Researcher: The target is the bacterial plasmid stabilization protein ParE: MAHIKLTRRANLDLVAIYDYSTEQWGEHVADEYINGLQNVLLLLQDNPKLLTYNPTISSRFQCFRHQKHWLICETIGDVIIVLTVLHTSMNLLENLKKYEPSLEQEAETLYKRLKN

The starting nanobody, numbered sequentially along its chain, is: QVQLVESGGGLVQPGGSLRLSCAASGFFLFSYASSWVRQAPGEGFEWVSSIDTFGDTKDGDSAKGRFTTSRDDAKNTLYLQMSNLQPEDTGVYYCATTFEGDPDNEPDSWGQGTQVTVSS

In silico complex, binder last:
């Protein structure tokens, strides 16, 4: 069984998605979307093989798509770390390549804190 | 908006029980450590219990044997089950969250609290 954890960046991405969805469609729709994402995270925890590499998105990180967002992840030991949550309309390959060193550092830092 | 809302407090007789809830919105509780903290009238804050990101709990001296902390990740809610309540348990109960990835473990968020009064 894997453990799913989010970096601070990934948590802030979810807050931004919630805020945007609330502004556009109201709290009810935003709540439904965030609950759907939470269910996906629980699904990935039980079924880690659903995370795959997709070279059109990232050559370095595991990915999973839910509706309009990509979950970008890295597995370290028995922990699946969600690094960031990005909208499908973004230039993901360029963005992830640009932020790769900070995403790696954030994951390593989180993993070390969880295992201390 | 990112928010913690406590509920479930009230007036109870000594020896009674209460279940407090802390509902989170705008973020996921399972990625944070969570704590219950209380404040009696005219006193400072007292740590009651904590639950880490793996679900392991740690209790303060006043809570041991009487209070149980749990988290329901699907409902995004933290619970404190209190039993055998005594007048010295009277106070305002707060939930607080801490991101374990940060070096100093300072709480990110606090709720506004729920009043527990134990009185005959």
């Amino acid at each position: 069984m894997a453990h799913i954890k989010l970096t601070r960046r990934a948590n802030l991405d979810l807050v931004a998605i919630y805020d945007y969805s609330t502004e556009q469609w109201g709290e009810h729709v935003a709540d439904e979307y965030i609950n759907g994402l939470q269910n996906v995270l629980l699904l990935l925890q039980d079924n880690p093989k659903l995370l795959t590499y997709n070279p059109t998105i990232s050559s370095r990180f595991q990915c999973f798509r839910h509706q309009k967002h990509w979950l970008i992840c890295e597995t370290i030991g028995d922990v699946i770390i969600v690094l960031t949550v990005l909208h499908t309309s973004m230039n993901l390959l360029e963005n992830l390549k640009k932020y790769e060193p900070s995403l790696e550092q954030e994951a390593e830092t989180l993993y070390k804190r969880l295992k201390n | 908006q990112v928010q913690l809302v406590e509920s479930g407090g009230g007036l109870v007789q000594p020896g009674g029980s209460l279940r407090l809830s802390c509902a989170a919105s705008g973020f996921f509780l399972f990625s944070y450590a969570s704590s219950w903290v209380r404040q009696a009238p005219g006193e400072g804050f007292e740590w009651v219990s904590s639950i880490d990101t793996f679900g392991d709990t740690k209790d303060g001296d006043s809570a041991k044997g009487r209070f149980t902390t749990s988290r329901d990740d699907a409902k995004n809610t933290l619970y404190l089950q209190m039993s055998n309540l005594q007048p010295e348990d009277t106070g305002v109960y707060y939930c607080a969250t801490t991101f374990e990835g940060d070096p100093d473990n300072e709480p990110d968020s606090w709720g506004q609290g729920t009043q527990v009064t134990v009185s005959s």

Modeller: All structures and binding outcomes here come from prediction, and none from measurement.

Researcher: What happens with threonine 53 to alanine and phenylalanine 99 to valine in the nanobody?

Modeller: The modelled interface deteriorates sharply. Thr53 in CDR2 hydrogen-bonds to target Lys5, and Phe99 in CDR3 lies against ParE's Thr7, Arg8 and Leu110. Smaller side chains may leave gaps, but no reliable pose emerges.

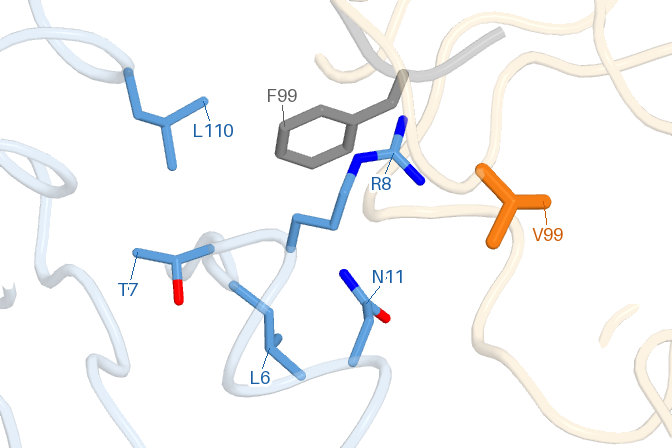
Phenylalanine 99 (gray) to valine (orange), overlaid on the starting pose, near target Thr7, Arg8 and Leu110 (blue). Only one of the repeated predictions is pictured each time, with dashes for its possible hydrogen bonds; some don't hold up in repeat predictions, and the text doesn't count them.

Researcher: And phenylalanine 28 to glutamine, with phenylalanine 99 to leucine?

Modeller: A much weaker binder is expected, with no dependable pose. Phe28 in CDR1 sits among ParE's Leu14, Ile34, Gln38 and Leu41, a mostly oily patch that probably suits glutamine poorly, though either mutation could be responsible.

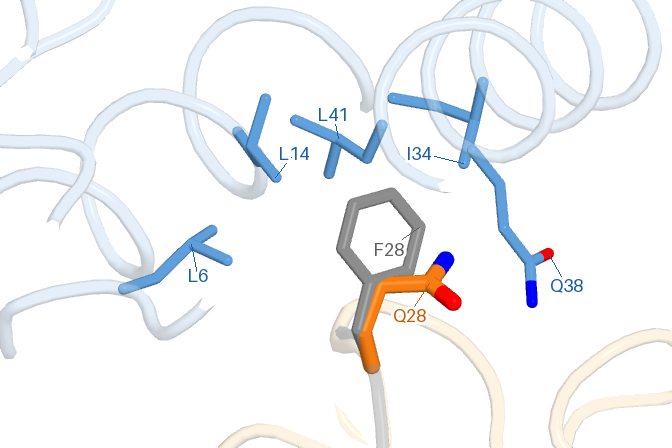
Phenylalanine 28 to glutamine, overlaid on the starting pose, near target Leu14, Ile34 and Leu41.

Researcher: Glycine 26 to valine, with phenylalanine 99 to glutamate?

Modeller: These are expected to hurt, and the pose becomes uncertain. Gly26 in CDR1 only grazes target Val15, while glutamate replaces a packing ring with a charge.

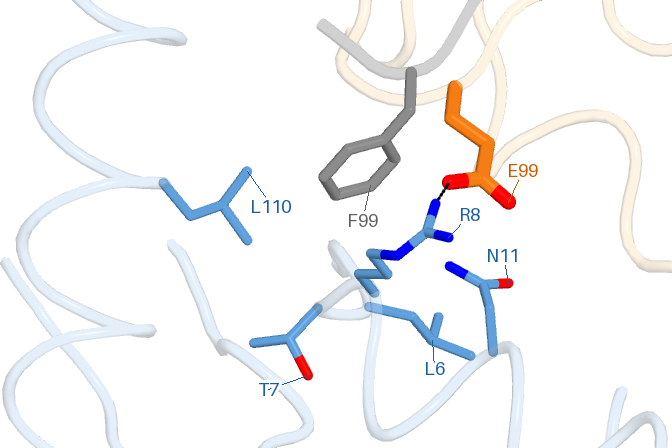
Phenylalanine 99 to glutamate, near target Thr7, Arg8 and Leu110.

Researcher: What about phenylalanine 30 to tryptophan and proline 103 to aspartate?

Modeller: The modelled interface improves, making this the template, our running best. In CDR1, the larger Trp30 keeps contact with target Ile4 and Leu6 and also reaches Leu41. In CDR3, Asp103 forms a salt bridge with target Arg113, where proline had no stable partner. Either could help, although Phe99 loses target Leu110.

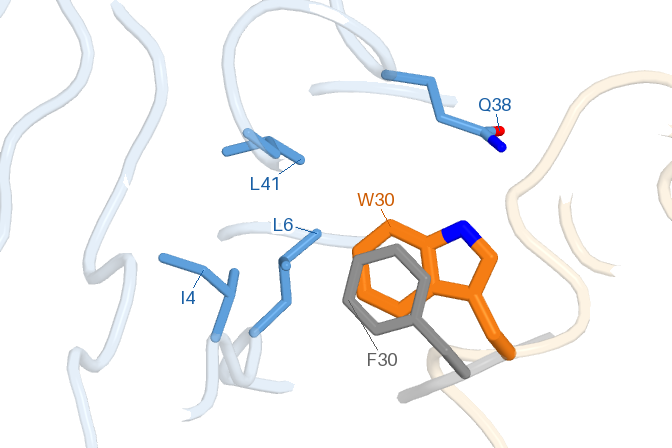
Phenylalanine 30 to tryptophan, near target Ile4, Leu6 and Leu41.

Researcher: Glycine 26 to valine alone?

Modeller: It is expected to hurt badly, leaving no trustworthy pose. Gly26 merely brushes target Val15 and Tyr18, so contacts explain little. Perhaps the loop needs glycine's backbone freedom.

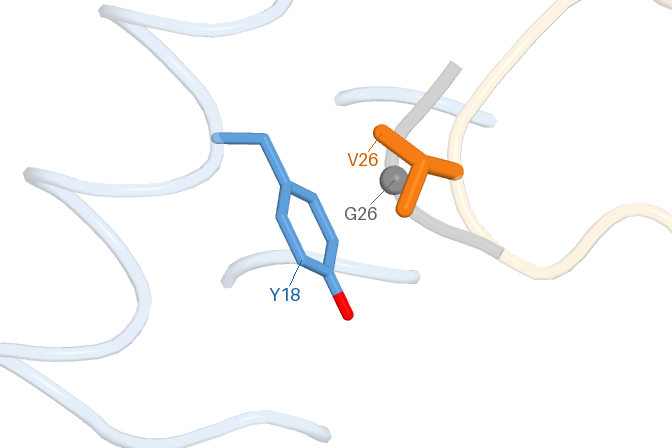
Glycine 26 to valine, near target Tyr18.

Researcher: Phenylalanine 28 to tyrosine, plus aspartate 108 to asparagine?

Modeller: This design is expected to be a far weaker binder, and cannot be placed reliably. Tyrosine brings a hydroxyl to the oily patch, while asparagine removes the charge behind a CDR3 salt bridge to target Arg8. Both are plausible costs.

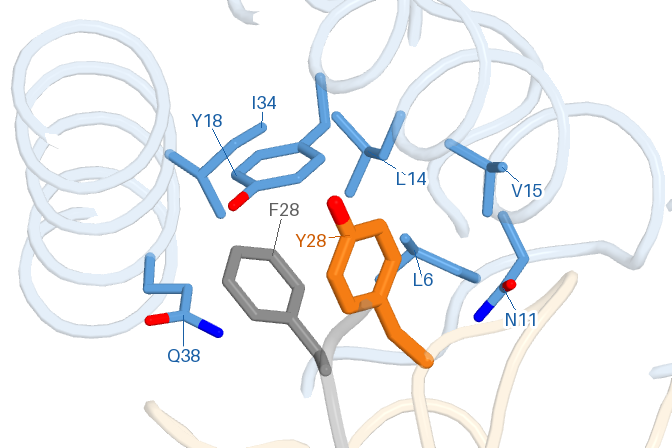
Phenylalanine 28 to tyrosine, near target Leu14, Ile34 and Gln38.

Researcher: How do lysine 58 to tyrosine and phenylalanine 99 to tyrosine fare?

Modeller: The modelled interface holds about level, so the template stays. Neither residue at CDR2 position 58 makes a lasting contact. Tyr99 keeps target Thr7 and Arg8, regains Leu110 and hydrogen-bonds to Arg8's backbone, without a net gain.

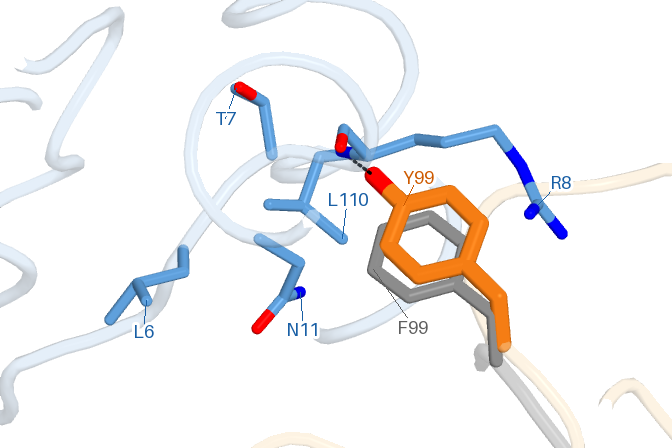
Phenylalanine 99 to tyrosine, near target Thr7, Arg8 and Leu110.

Researcher: Glycine 26 to aspartate, with aspartate 103 to glutamate?

Modeller: The modelled interface deteriorates severely, with no settled pose. Losing glycine may again strain CDR1, or the longer acid may fit target Arg113 poorly.

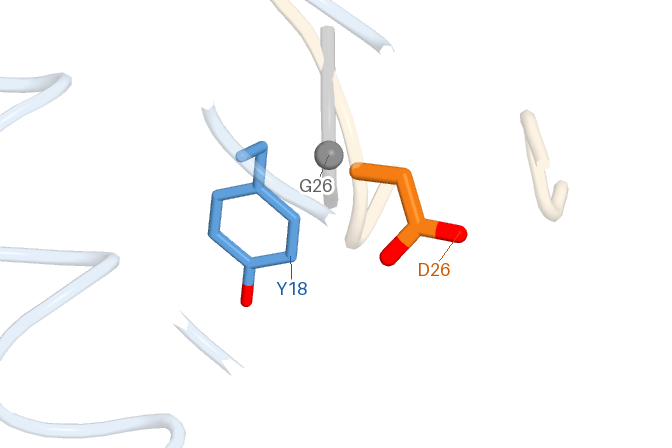
Glycine 26 to aspartate, near target Tyr18.

Researcher: Glycine 26 to serine and glycine 101 to leucine?

Modeller: Together they are expected to hurt greatly, and the pose is unresolved. Gly101 in CDR3 hydrogen-bonds through its backbone to target Arg113, but the replacement of Gly26 could explain the loss by itself.

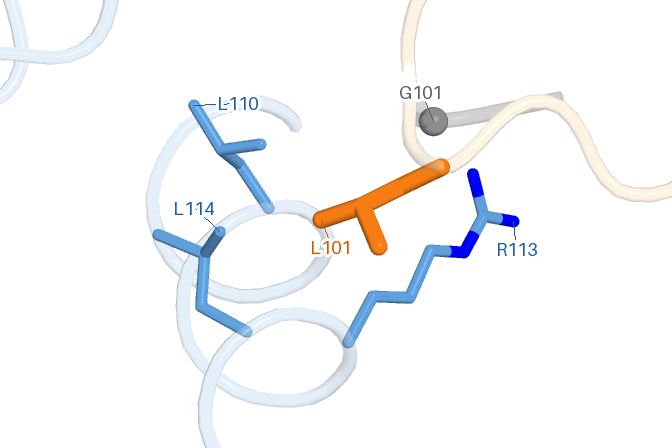
Glycine 101 to leucine, near target Leu110, Arg113 and Leu114.

Researcher: Just threonine 53 to serine?

Modeller: That is expected to be a stronger binder and becomes the template. Serine keeps threonine's hydrogen bonds and packing with target Lys5, so contacts don't explain the gain. Dropping a methyl group may ease a tight fit.

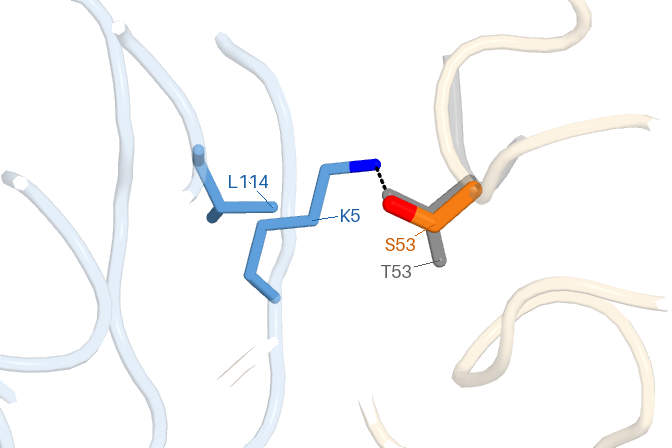
Threonine 53 to serine, near target Lys5 and Leu114.

Researcher: Tryptophan 30 to threonine, with aspartate 102 to glutamate?

Modeller: A far weaker binder is expected. Thr30 makes a backbone hydrogen bond to target Lys5, but gives up tryptophan's packing against Ile4, Leu6 and Leu41 and its hydrogen bond to Gln38. Binder Ser31 also loses its bond to target Asn11. Glu102 in CDR3 preserves the salt bridge to target Arg8, so the missing ring is the likelier cause.

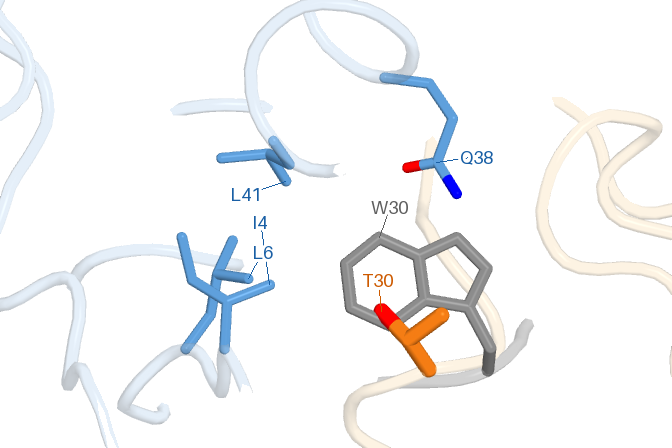
Tryptophan 30 to threonine, near target Ile4, Leu6, Gln38 and Leu41.

Researcher: Phenylalanine 54 to aspartate, with phenylalanine 99 to tyrosine?

Modeller: Little change is expected, and the template stands. In CDR2, Asp54 trades packing against ParE's His3, Lys5 and Leu114 for a salt bridge to Lys5, while binder Ser53 loses some contact with that lysine. Tyr99 again adds target Leu110 and the Arg8 backbone bond. Gains and losses may cancel.

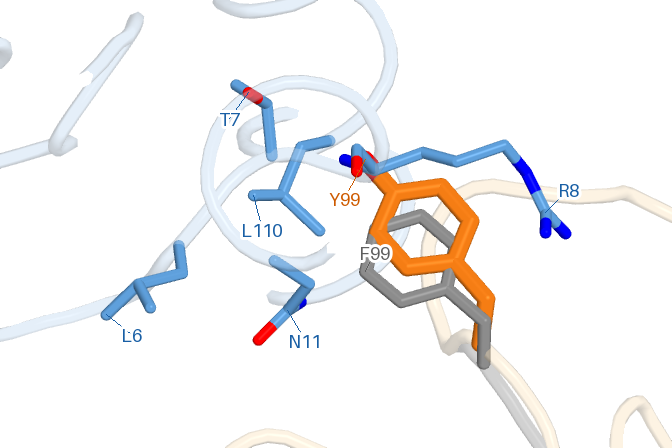
Phenylalanine 99 to tyrosine, beside target Thr7, Arg8 and Leu110.

Researcher: What does serine 53 to glutamine do?

Modeller: The modelled interface deteriorates drastically, leaving no credible pose. Glutamine can hydrogen-bond too, but is probably too long for serine's place beside target Lys5.

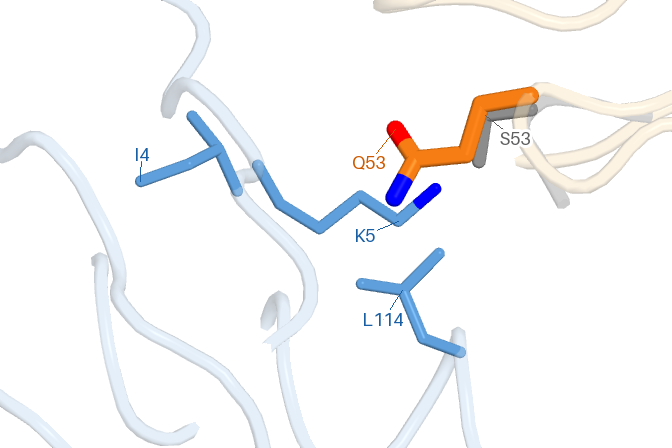
Serine 53 to glutamine, overlaid on the template's pose, near target Lys5.

Researcher: And phenylalanine 99 to glutamine?

Modeller: It is expected to hurt. Gln99 hydrogen-bonds to target Asn11 and Arg8's backbone, but loses Thr7, and binder residues 30, 53 and 54 each shed some packing. New hydrogen bonds apparently cannot replace the ring's broad surface.

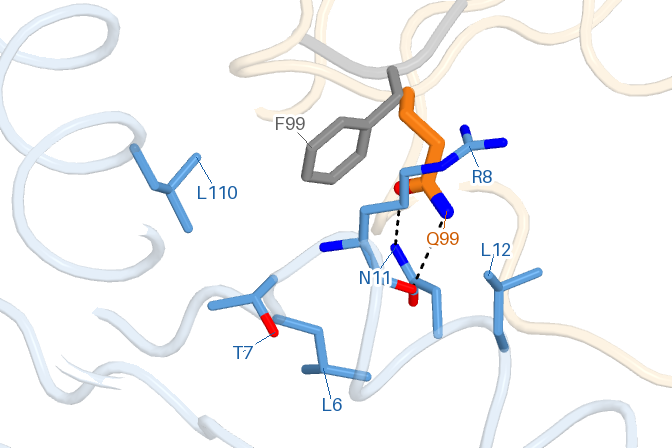
Phenylalanine 99 to glutamine, near target Thr7, Arg8 and Asn11.

Researcher: Phenylalanine 54 to tryptophan, with phenylalanine 99 to tyrosine?

Modeller: The pair is expected to help, and both mutations enter the template. Trp54 retains target His3, Lys5 and Leu114 and adds a hydrogen bond to Leu114's backbone. Tyr99 again gains target Leu110 and the Arg8 backbone bond, while binder Trp30 and Ser53 lose some packing. Earlier Tyr99 designs were level, which hints at Trp54, but neither mutation appears alone.

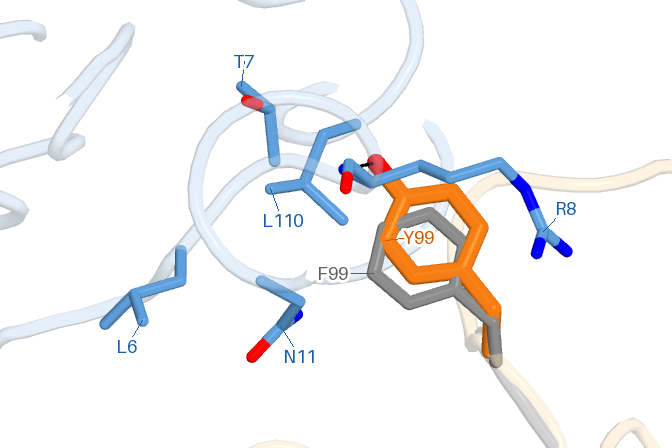
Phenylalanine 99 to tyrosine, with target Thr7, Arg8 and Leu110.

Researcher: Phenylalanine 28 to histidine?

Modeller: This design is expected to be a much weaker binder. His28 still touches target Leu14 and Gln38 but loses Ile34 and Leu41. The smaller, polar ring seems a poor match for that hydrophobic patch.

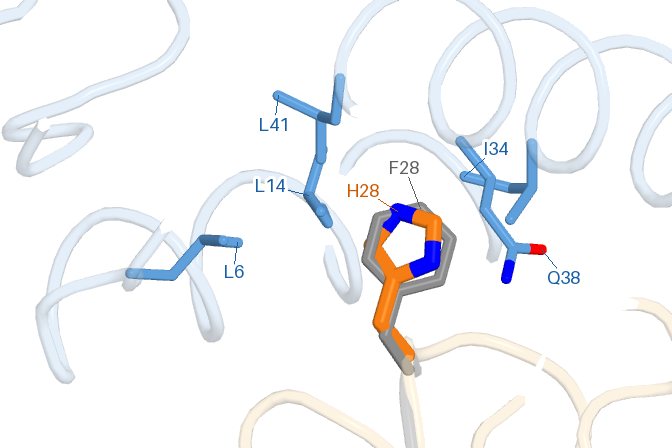
Phenylalanine 28 to histidine, near target Leu14, Ile34, Gln38 and Leu41.

Researcher: Serine 53 to asparagine, plus aspartate 102 to glutamate?

Modeller: The modelled interface deteriorates. Asn53 keeps the backbone bond to target Lys5 and touches Leu114, but loses serine's side-chain bond. Glu102 still pairs with target Arg8. Binder Trp30 loses target Gln38 and the nanobody's N-terminal contacts rearrange, suggesting a shifted fit.

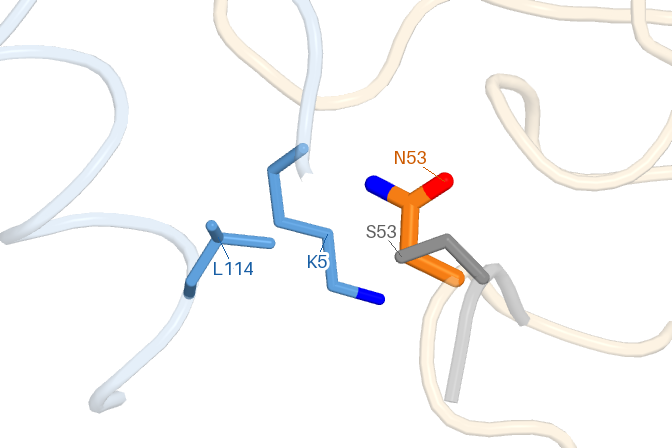
Serine 53 to asparagine, near target Lys5 and Leu114.

Researcher: Phenylalanine 28 to isoleucine, with glycine 101 to phenylalanine?

Modeller: The modelled interface comes out about even, so the template remains. Ile28 loses target Ile34 and Leu41, as histidine does, but stays hydrophobic. Phe101 keeps the backbone bond to target Arg113 and adds packing against Arg113 and Leu114. That may offset the losses, which include binder Trp54's bond to target Leu114.

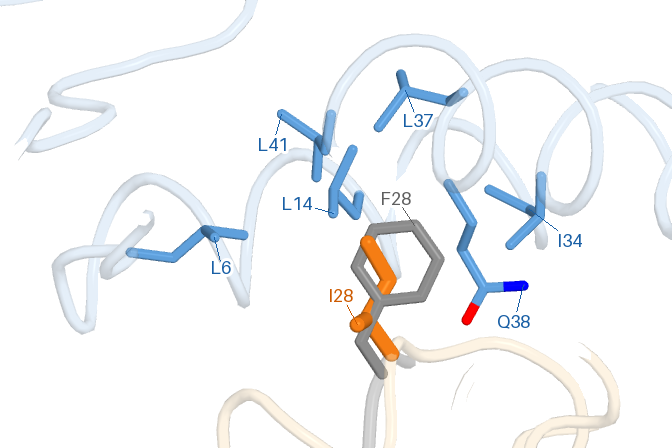
Phenylalanine 28 to isoleucine, near target Leu14, Ile34, Gln38 and Leu41.

Researcher: Which design is best overall?

Modeller: The template carrying Trp30, Ser53, Trp54, Tyr99 and Asp103. Its interface is confidently predicted, and it is expected to be a far stronger binder than the start: QVQLVESGGGLVQPGGSLRLSCAASGFFLWSYASSWVRQAPGEGFEWVSSIDSWGDTKDGDSAKGRFTTSRDDAKNTLYLQMSNLQPEDTGVYYCATTYEGDDDNEPDSWGQGTQVTVSS

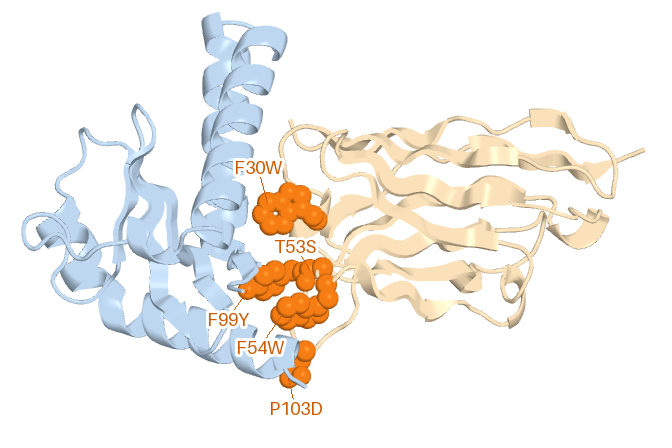
The final complex, with ParE pale blue, the nanobody pale orange and mutated side chains as orange spheres.

Researcher: What does ParE want from a binder?

Modeller: The predictions favor large hydrophobic rings in CDR1: Phe28 against target Leu14, Ile34 and Leu41, and Trp30 against target Leu6, Gln38 and Leu41. Beside target Lys5, they favor a small hydroxyl residue at 53, preferably serine. The best design pairs Trp54, reaching target Leu114, with Tyr99 over target Thr7, Arg8 and Leu110. Its aspartates at 102 and 108 meet target Arg8, and Asp103 meets target Arg113.

They argue against replacing Gly26, putting polar residues at 28, lengthening residue 53, or giving up the rings at 30 and 99. Evidence for the individual acids is less direct, since they change only alongside other mutations.